Designing a minibinder against an ABM domain-containing protein

The target was an ABM domain-containing protein from the Bacteroidota/Chlorobiota group.

Target sequence: MSIEYIRFKIGEEHQFNFVQAIREACKIIAAYPECLNYEIIQCEEDTTLFVWRIAWTSTDAHLNGFRKDKIFEPFYQLMQPFISFIQEMNHYNKIV

Starting binder: DDEDDYEDYYEEGDPDFYDVQALFFVKLNEIKEKYGHLLTKKQKKKLIKKLLKKFKKKLREAAENGVSEEIAKKFVRKLYRKAVKKLV

Structure prediction before any mutation:
Amino acid sequence: MSIEYIRFKIGEEHQFNFVQAIREACKIIAAYPECLNYEIIQCEEDTTLFVWRIAWTSTDAHLNGFRKDKIFEPFYQLMQPFISFIQEMNHYNKIV
Amino acid sequence: DDEDDYEDYYEEGDPDFYDVQALFFVKLNEIKEKYGHLLTKKQKKKLIKKLLKKFKKKLREAAENGVSEEIAKKFVRKLYRKAVKKLV
Repeated sequence: MSIEYIRFKIGEEHQFNFVQAIREACKIIAAYPECLNYEIIQCEEDTTLFVWRIAWTSTDAHLNGFRKDKIFEPFYQLMQPFISFIQEMNHYNKIV
Repeated sequence: DDEDDYEDYYEEGDPDFYDVQALFFVKLNEIKEKYGHLLTKKQKKKLIKKLLKKFKKKLREAAENGVSEEIAKKFVRKLYRKAVKKLV
């Protein structure tokens, strides 16, 4: 299991469109068999900060499966406007 | 400059530059947070150009996998415009 963490900083003027795009993007990844679960969360201390947590069966399933599947194209189209707001994008192993 | 008002537009058939874009903006945003308040507009633009030179190599490598040099150059211009709006 690999946990993808994508940290965004989204100004208030962009948040409505960001959340709408994320909702549609989540439908795409939820349909992909190697996506185990996901959540998008907003920081209470700073409401411009968001974390998108996506659990994949493996990093390989994400990067060589989903990312190379044709269903990635509409995902990329949805997320293209928000890539510039990414503060971190990494895969993590669960330690505990 | 206005000819790219659709810079958030993904064109059908465009290569997967998602990871390269994400890496570029992660680095740009890190620099903005650490040094942005210390830099002039001119210094910010110079820094963006230096960072893009590094990522242009990564985009050219993608060109060897079926992406034309023309597409890669167009994409670098899009990244520059986005970066200027973001940092400057």

All structures and outcomes described here were computed, and none was measured in an experiment.

1. The first candidate made two replacements in the binder, D8Y and F25S. Loop residue D8 had no lasting target contact, while F25, in helix 1, rested against target I83 and S84. Predicted binding was far worse than that of the starting design, which remained the current lead. No reliable complex emerged, possibly because serine left a hydrophobic contact unfilled.

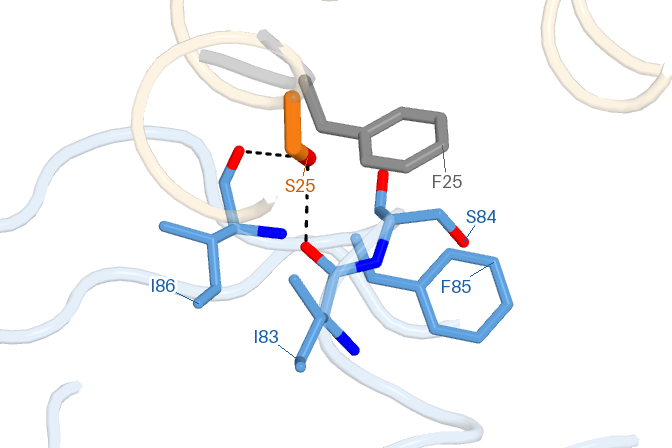
F25S near target I83, S84 and I86, with the old side chain gray, the new one orange and target residues blue. In every panel, a dashed line is a polar contact in that particular model; the description keeps to bonds found in a majority of the models.

2. Y18F and D19Y both altered helix 1. Y18 lay against target R67, F72, Y76, I83 and M89, and D19 formed a salt bridge with that arginine. Predicted binding deteriorated. F18 kept only target F72, Y76 and I83, while Y19 leaned on target R67 and M89. This packing probably could not replace the charge pair.

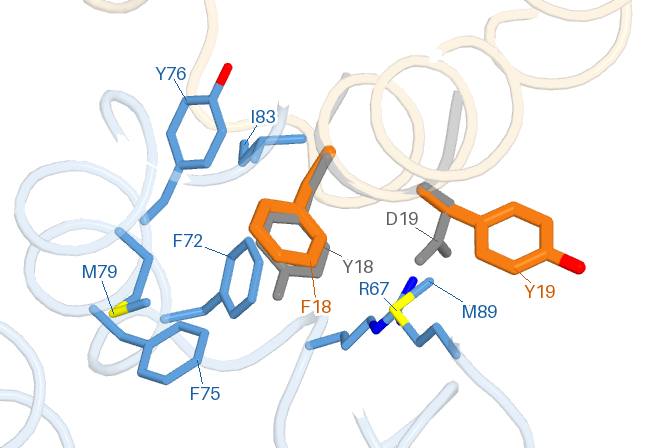
Y18F and D19Y near target R67, F72, Y76 and M89.

3. Y18F, at the same largely hydrophobic patch, was next paired with E7D, in the loop and clear of the target. Predicted affinity was maintained, and the current lead stayed. D7 remained free and F18 kept all the tyrosine's partners. The hydroxyl thus seemed dispensable, which pointed to D19Y as the previous candidate's problem.

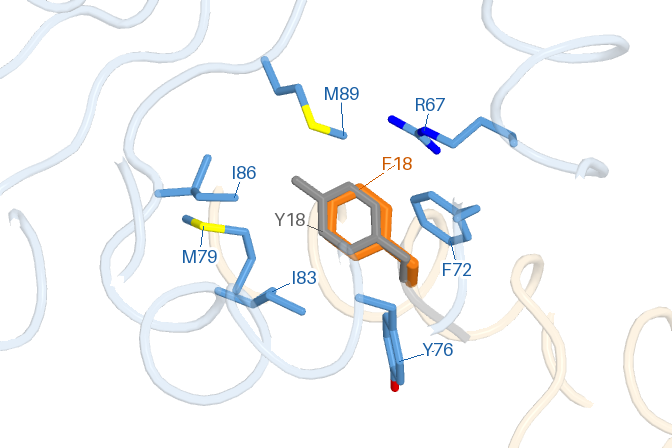
Y18F among target R67, F72, Y76, I83 and M89.

4. This candidate combined V26Y, N29Y and K86V. In helix 1, V26 touched target I86, Q87 and E88, and N29 hydrogen-bonded to the target backbone at S84 and I86. K86, in helix 3, also bonded to the backbone of target S84. The variant's predicted affinity was far lower, and its placement uncertain. Crowding by the tyrosines or lost hydrogen bonds could have been responsible.

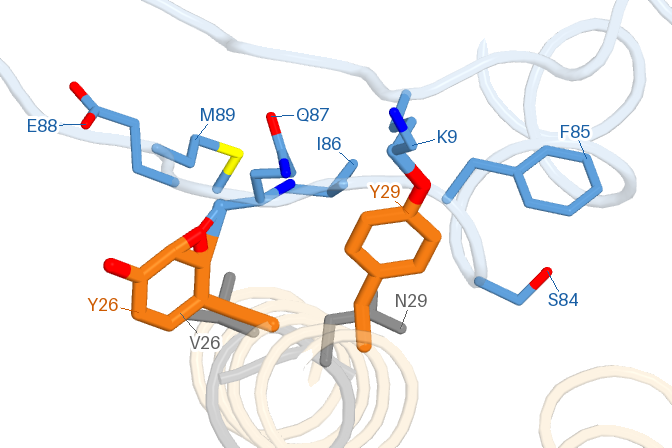
V26Y and N29Y near target S84, I86, Q87 and E88.

5. Y10K replaced a loop residue lying against target Y76, and K82M a helix 3 residue that grazed target Q80. The candidate was expected to associate less readily than the current lead. Neither new residue held a contact, and binder Q21 lost its hydrogen bond to target Q80. Removing the aromatic ring plausibly contributed.

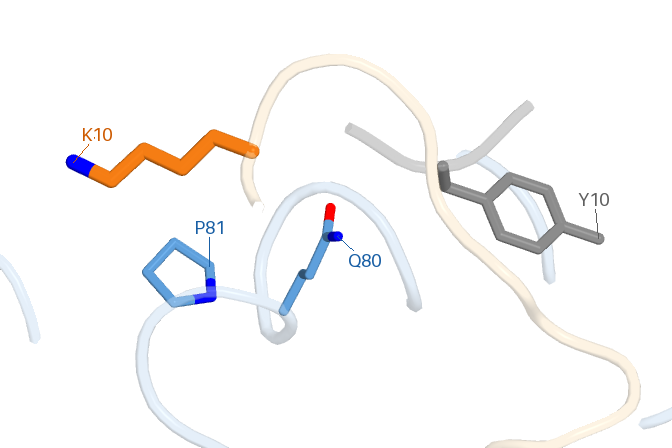
Y10K near target Q80 and P81, with the old binder superimposed on the new pose.

6. E3D and P15F changed two loop residues without stable target contacts. Predicted binding was better, and this became the current lead. D3 stayed free, while F15 settled against target F72, E73 and Y76. The added aromatic packing may have outweighed the loss of binder Q21's hydrogen bond to target Q80.

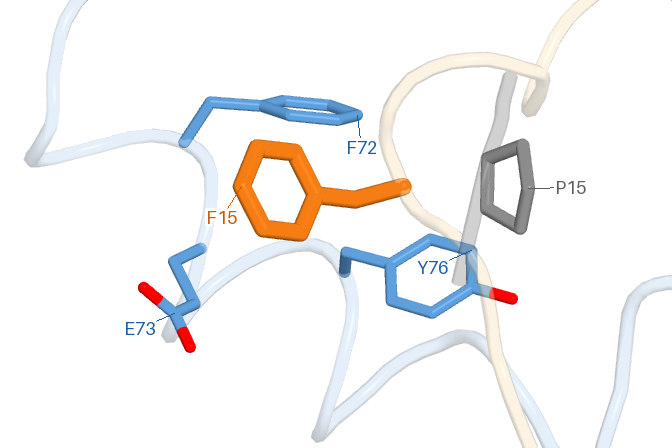
P15F beside target F72, E73 and Y76, with the old binder superimposed on the new pose.

7. Y9W, Y18W and V26F enlarged three side chains. Y9 skimmed target Q80, Y18 occupied the patch around target F72 and I83, and V26 met target I86 to E88. Predicted binding deteriorated sharply. No dependable pose was found, perhaps because the closely packed helix 1 positions could not accommodate larger rings.

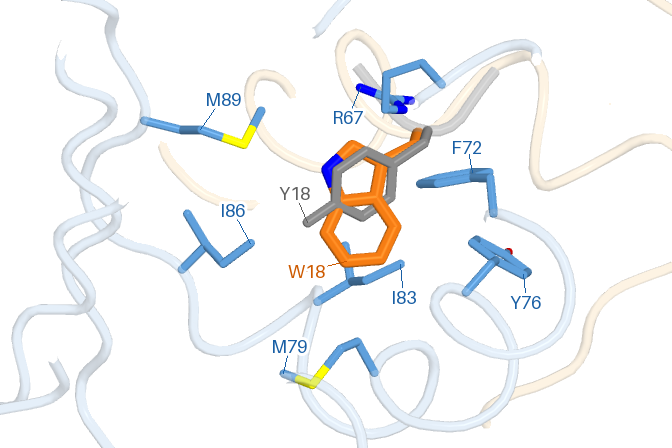
Y18W among target R67, F72, Y76, I83 and M89.

8. Y10L, E11Y and Y18I came together. Y10 now rested on target Q80, E11 brushed it, and Y18 filled its usual patch. Relative to the current lead, predicted affinity decreased greatly. L10 still met target Q80 and Y11 made only glancing contacts, but I18 retained just target F72 and Y76. Isoleucine probably lacked the ring's reach.

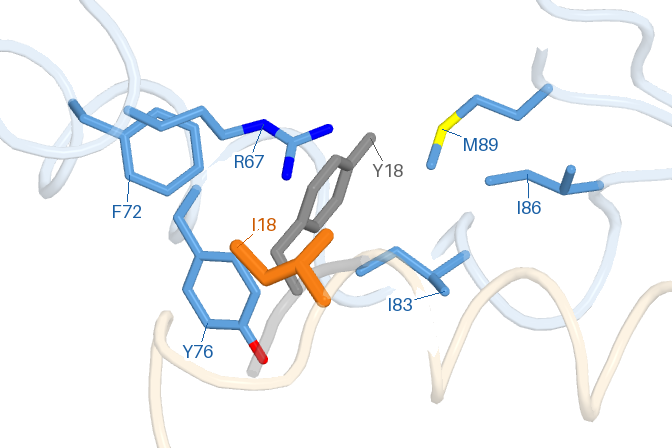
Y18I near target R67, F72, Y76, I83 and M89.

9. E12M replaced a loop residue at the fringe of target Q80, and D19V the salt-bridge partner of target R67. The variant's computed affinity was far lower. M12 made no contact, V19 scarcely reached the arginine, and the binder shifted, pulling F15 off the target. Binder D16 took over the salt bridge and binder K86 bonded to target S84, apparently without compensating.

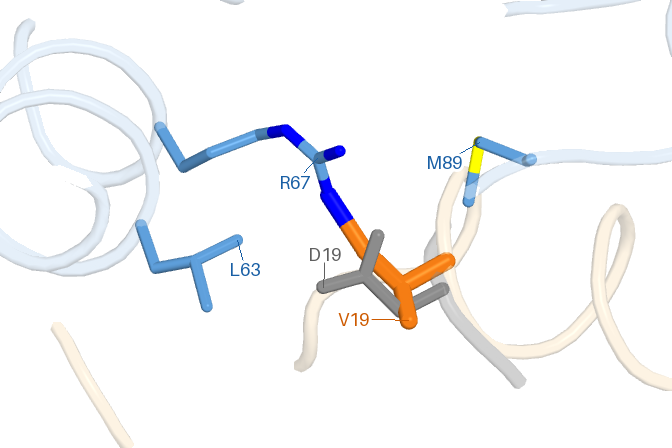
D19V near target L63, R67 and M89.

10. Y10F, G13S and F15Y all lay in the loop. Y10 rested on target Q80, G13 grazed target Y76 and Q80, and F15 covered target F72, E73 and Y76. The candidate was predicted to associate about as readily as the current lead and was not kept. Y15 preserved the ring's contacts, which probably mattered more than the loosening at F10 and S13.

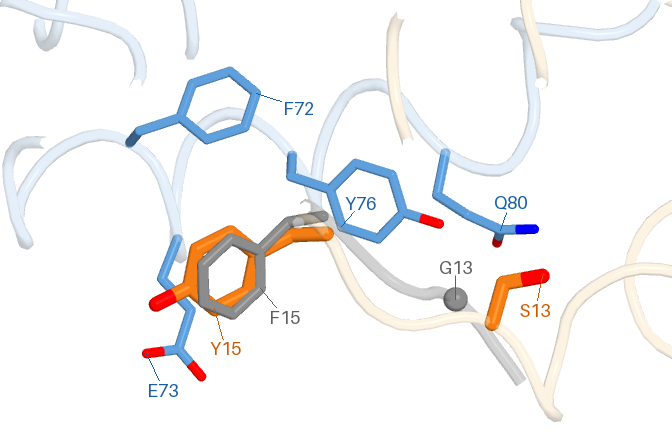
F15Y and G13S near target F72, E73, Y76 and Q80.

11. The next replacements were F15L, Y18F and V26F. F15 and Y18 shared target F72 and Y76, while V26 lay against target I86 to E88. Predicted binding was far worse than that of the current lead, with no credible pose. Since Y18F had been tolerated before, the shortened residue 15 or the bulky residue 26 was the likelier cause.

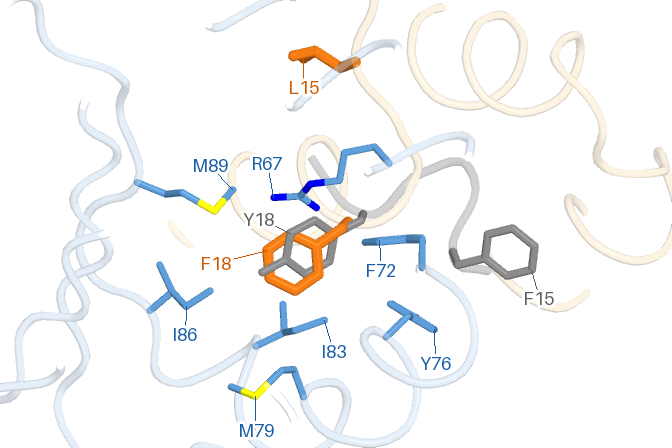
Y18F and F15L near target R67, F72, Y76 and I83.

12. D5L and D16N removed two loop charges that had no steady partners, and F15P restored proline where the ring had met target F72, E73 and Y76. Predicted binding improved greatly, giving a new current lead. L5 and N16 stayed free, P15 touched target F72 and Y76, and binder Y10 gained hydrogen bonds to target S84 and the backbone of target P81. The loop apparently seated better, though no single replacement could be credited.

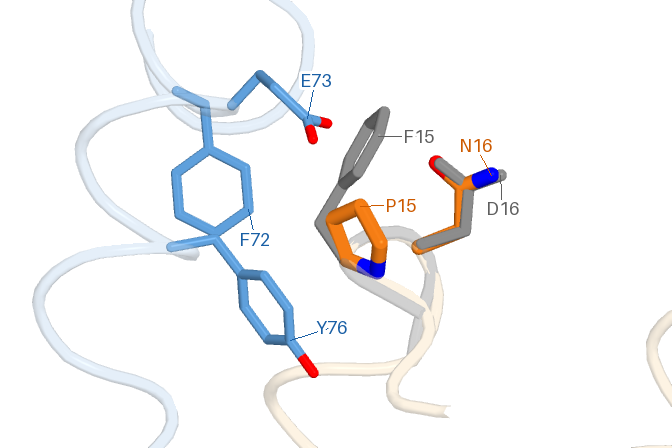
F15P and D16N near target F72, E73 and Y76.

13. This candidate carried Y10H, A22I and N29D. Y10 bonded to target Q80, P81 and S84, A22 in helix 1 sat against target M89, and N29 bonded to the target backbone. Predicted affinity decreased steeply, and the binder could not be placed with confidence. Histidine may have broken the tyrosine's bonds, isoleucine may have been too large, and aspartate cannot donate hydrogen bonds as asparagine does.

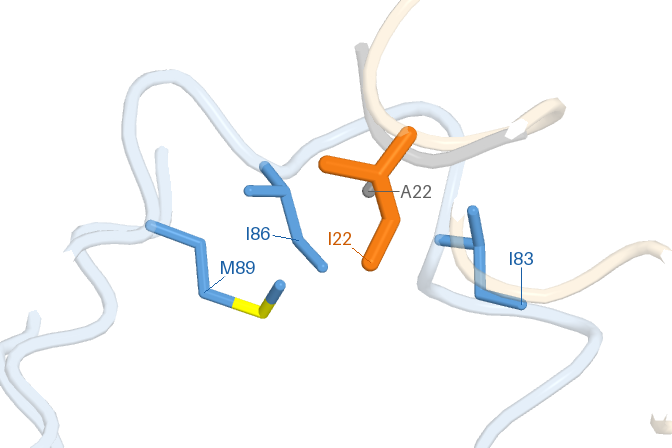
A22I near target I83, I86 and M89.

14. D3S replaced a loop aspartate that bonded to target H14 but sat near the like-charged target E13. V26I lengthened the residue against target I86 to E88. The variant's predicted affinity was higher, and it became the current lead. S3 lightly touched target H14 and F85, and I26 kept valine's partners. Reduced repulsion, snugger packing or both may have helped.

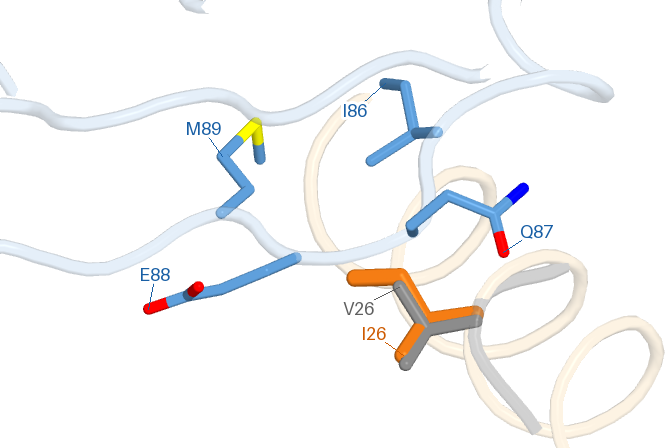
V26I beside target I86, Q87, E88 and M89.

15. P15I, D19E and F25L altered the residues contacting, respectively, target F72 and Y76, target R67, and target I83 and S84. The candidate was expected to associate far less readily, and yielded no trustworthy complex. Although D19E and F25L preserved charge and hydrophobicity, these sites may also have required particular shapes.

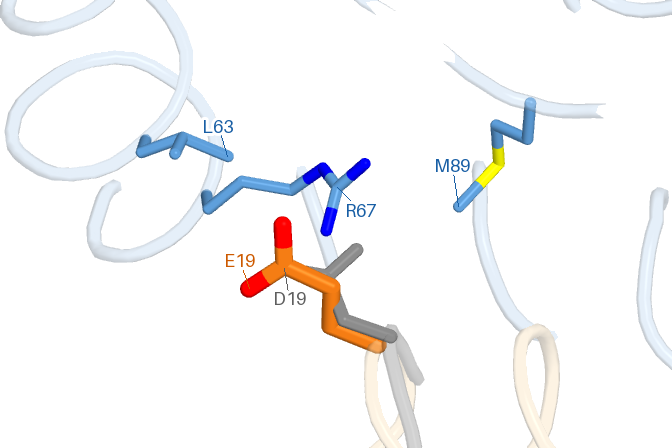
D19E near target L63, R67 and M89, with the variant superimposed on the earlier pose.

16. P15M, F25M and I26L exchanged nonpolar residues facing target F72 and Y76, target I83 and S84, and target I86 to E88. Predicted binding was far worse than that of the current lead. The pose was unresolved, so no contacts explained this, but more flexible side chains may have fitted poorly.

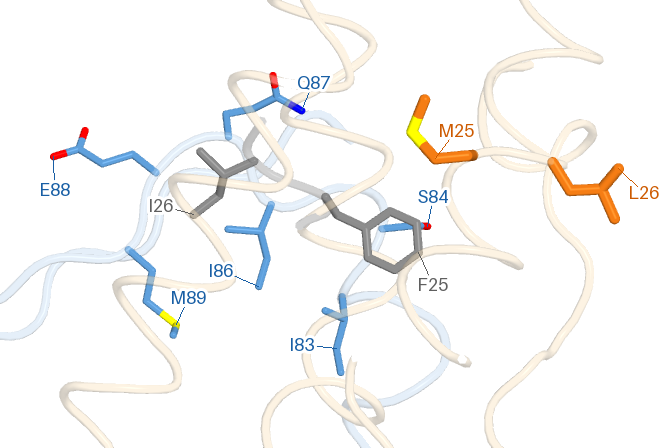
I26L and F25M near target I83, S84 and I86 to M89, with the variant superimposed on the earlier pose.

17. Y6E, E7D and A72L came next. Loop residue Y6 touched target S84, whereas binder E7 and A72, the latter in helix 3, had no regular contact. Predicted binding improved, and this became the current lead. None of the new residues engaged the target, so the gain was probably indirect. Binder D8 now met target S84 and F85, and binder Y9 bonded to target H14. Binder D1 moved off target H14 and the like-charged E13, and binder Y10 lost a backbone bond to target Q80.

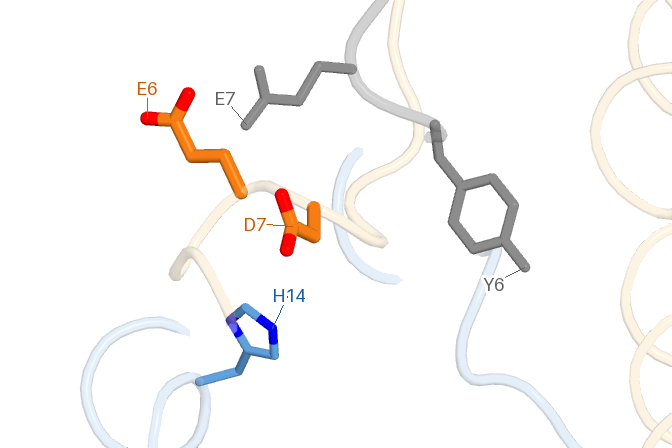
Y6E and E7D with target H14, the old binder superimposed on the new pose.

18. Y18E and D19N replaced the ring on the target's hydrophobic patch and the charge paired with target R67. Predicted affinity decreased greatly, and no convincing pose remained. Glutamate probably suited the patch poorly, and neutral asparagine could not form the salt bridge.

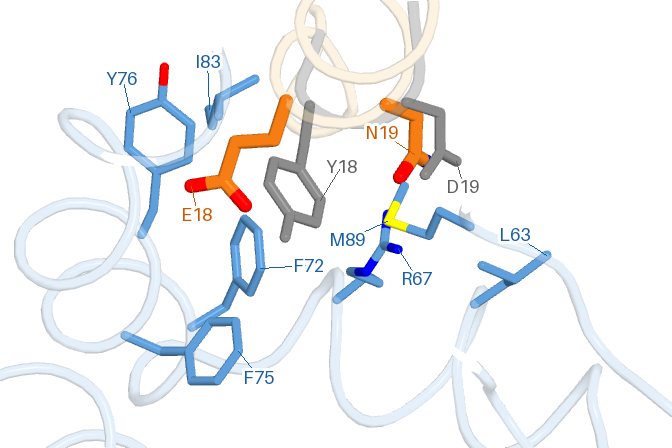
Y18E and D19N near target R67, F72, Y76 and I83, with the variant superimposed on the earlier pose.

Candidate 17 was the best overall, with a confidently modelled interface and predicted binding far better than at the start. It carried E3S, D5L, Y6E, E7D, D16N, V26I and A72L.

Final binder: DDSDLEDDYYEEGDPNFYDVQALFFIKLNEIKEKYGHLLTKKQKKKLIKKLLKKFKKKLREAAENGVSEEILKKFVRKLYRKAVKKLV

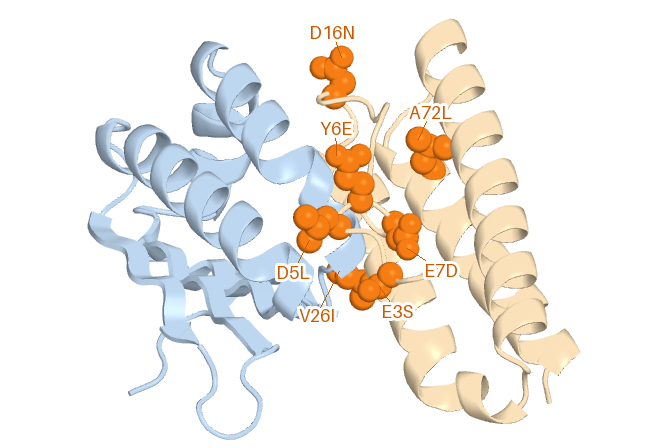
The final complex, with the target pale blue, the binder pale orange and side chains that differ from the start as orange spheres.

The predictions favored an interface built on the binder's helix 1. This called for tyrosine or phenylalanine at 18 against target F72, Y76 and I83, and aspartate at 19 opposite target R67. It also used a small residue at 22 against target M89, phenylalanine at 25 over target I83 and S84, isoleucine or valine at 26, and asparagine at 29 bonding to the target backbone. In the preceding loop, the best design placed binder Y9 against target H14 and F85, Y10 along target Q80 and P81, and P15 on target Y76.

The predictions disfavored large rings at binder position 26, substitutes for D19 or F25, aliphatic or charged residues at 18, and possibly acidic residues near target E13. Because replacements always came in groups, these preferences remained inferences.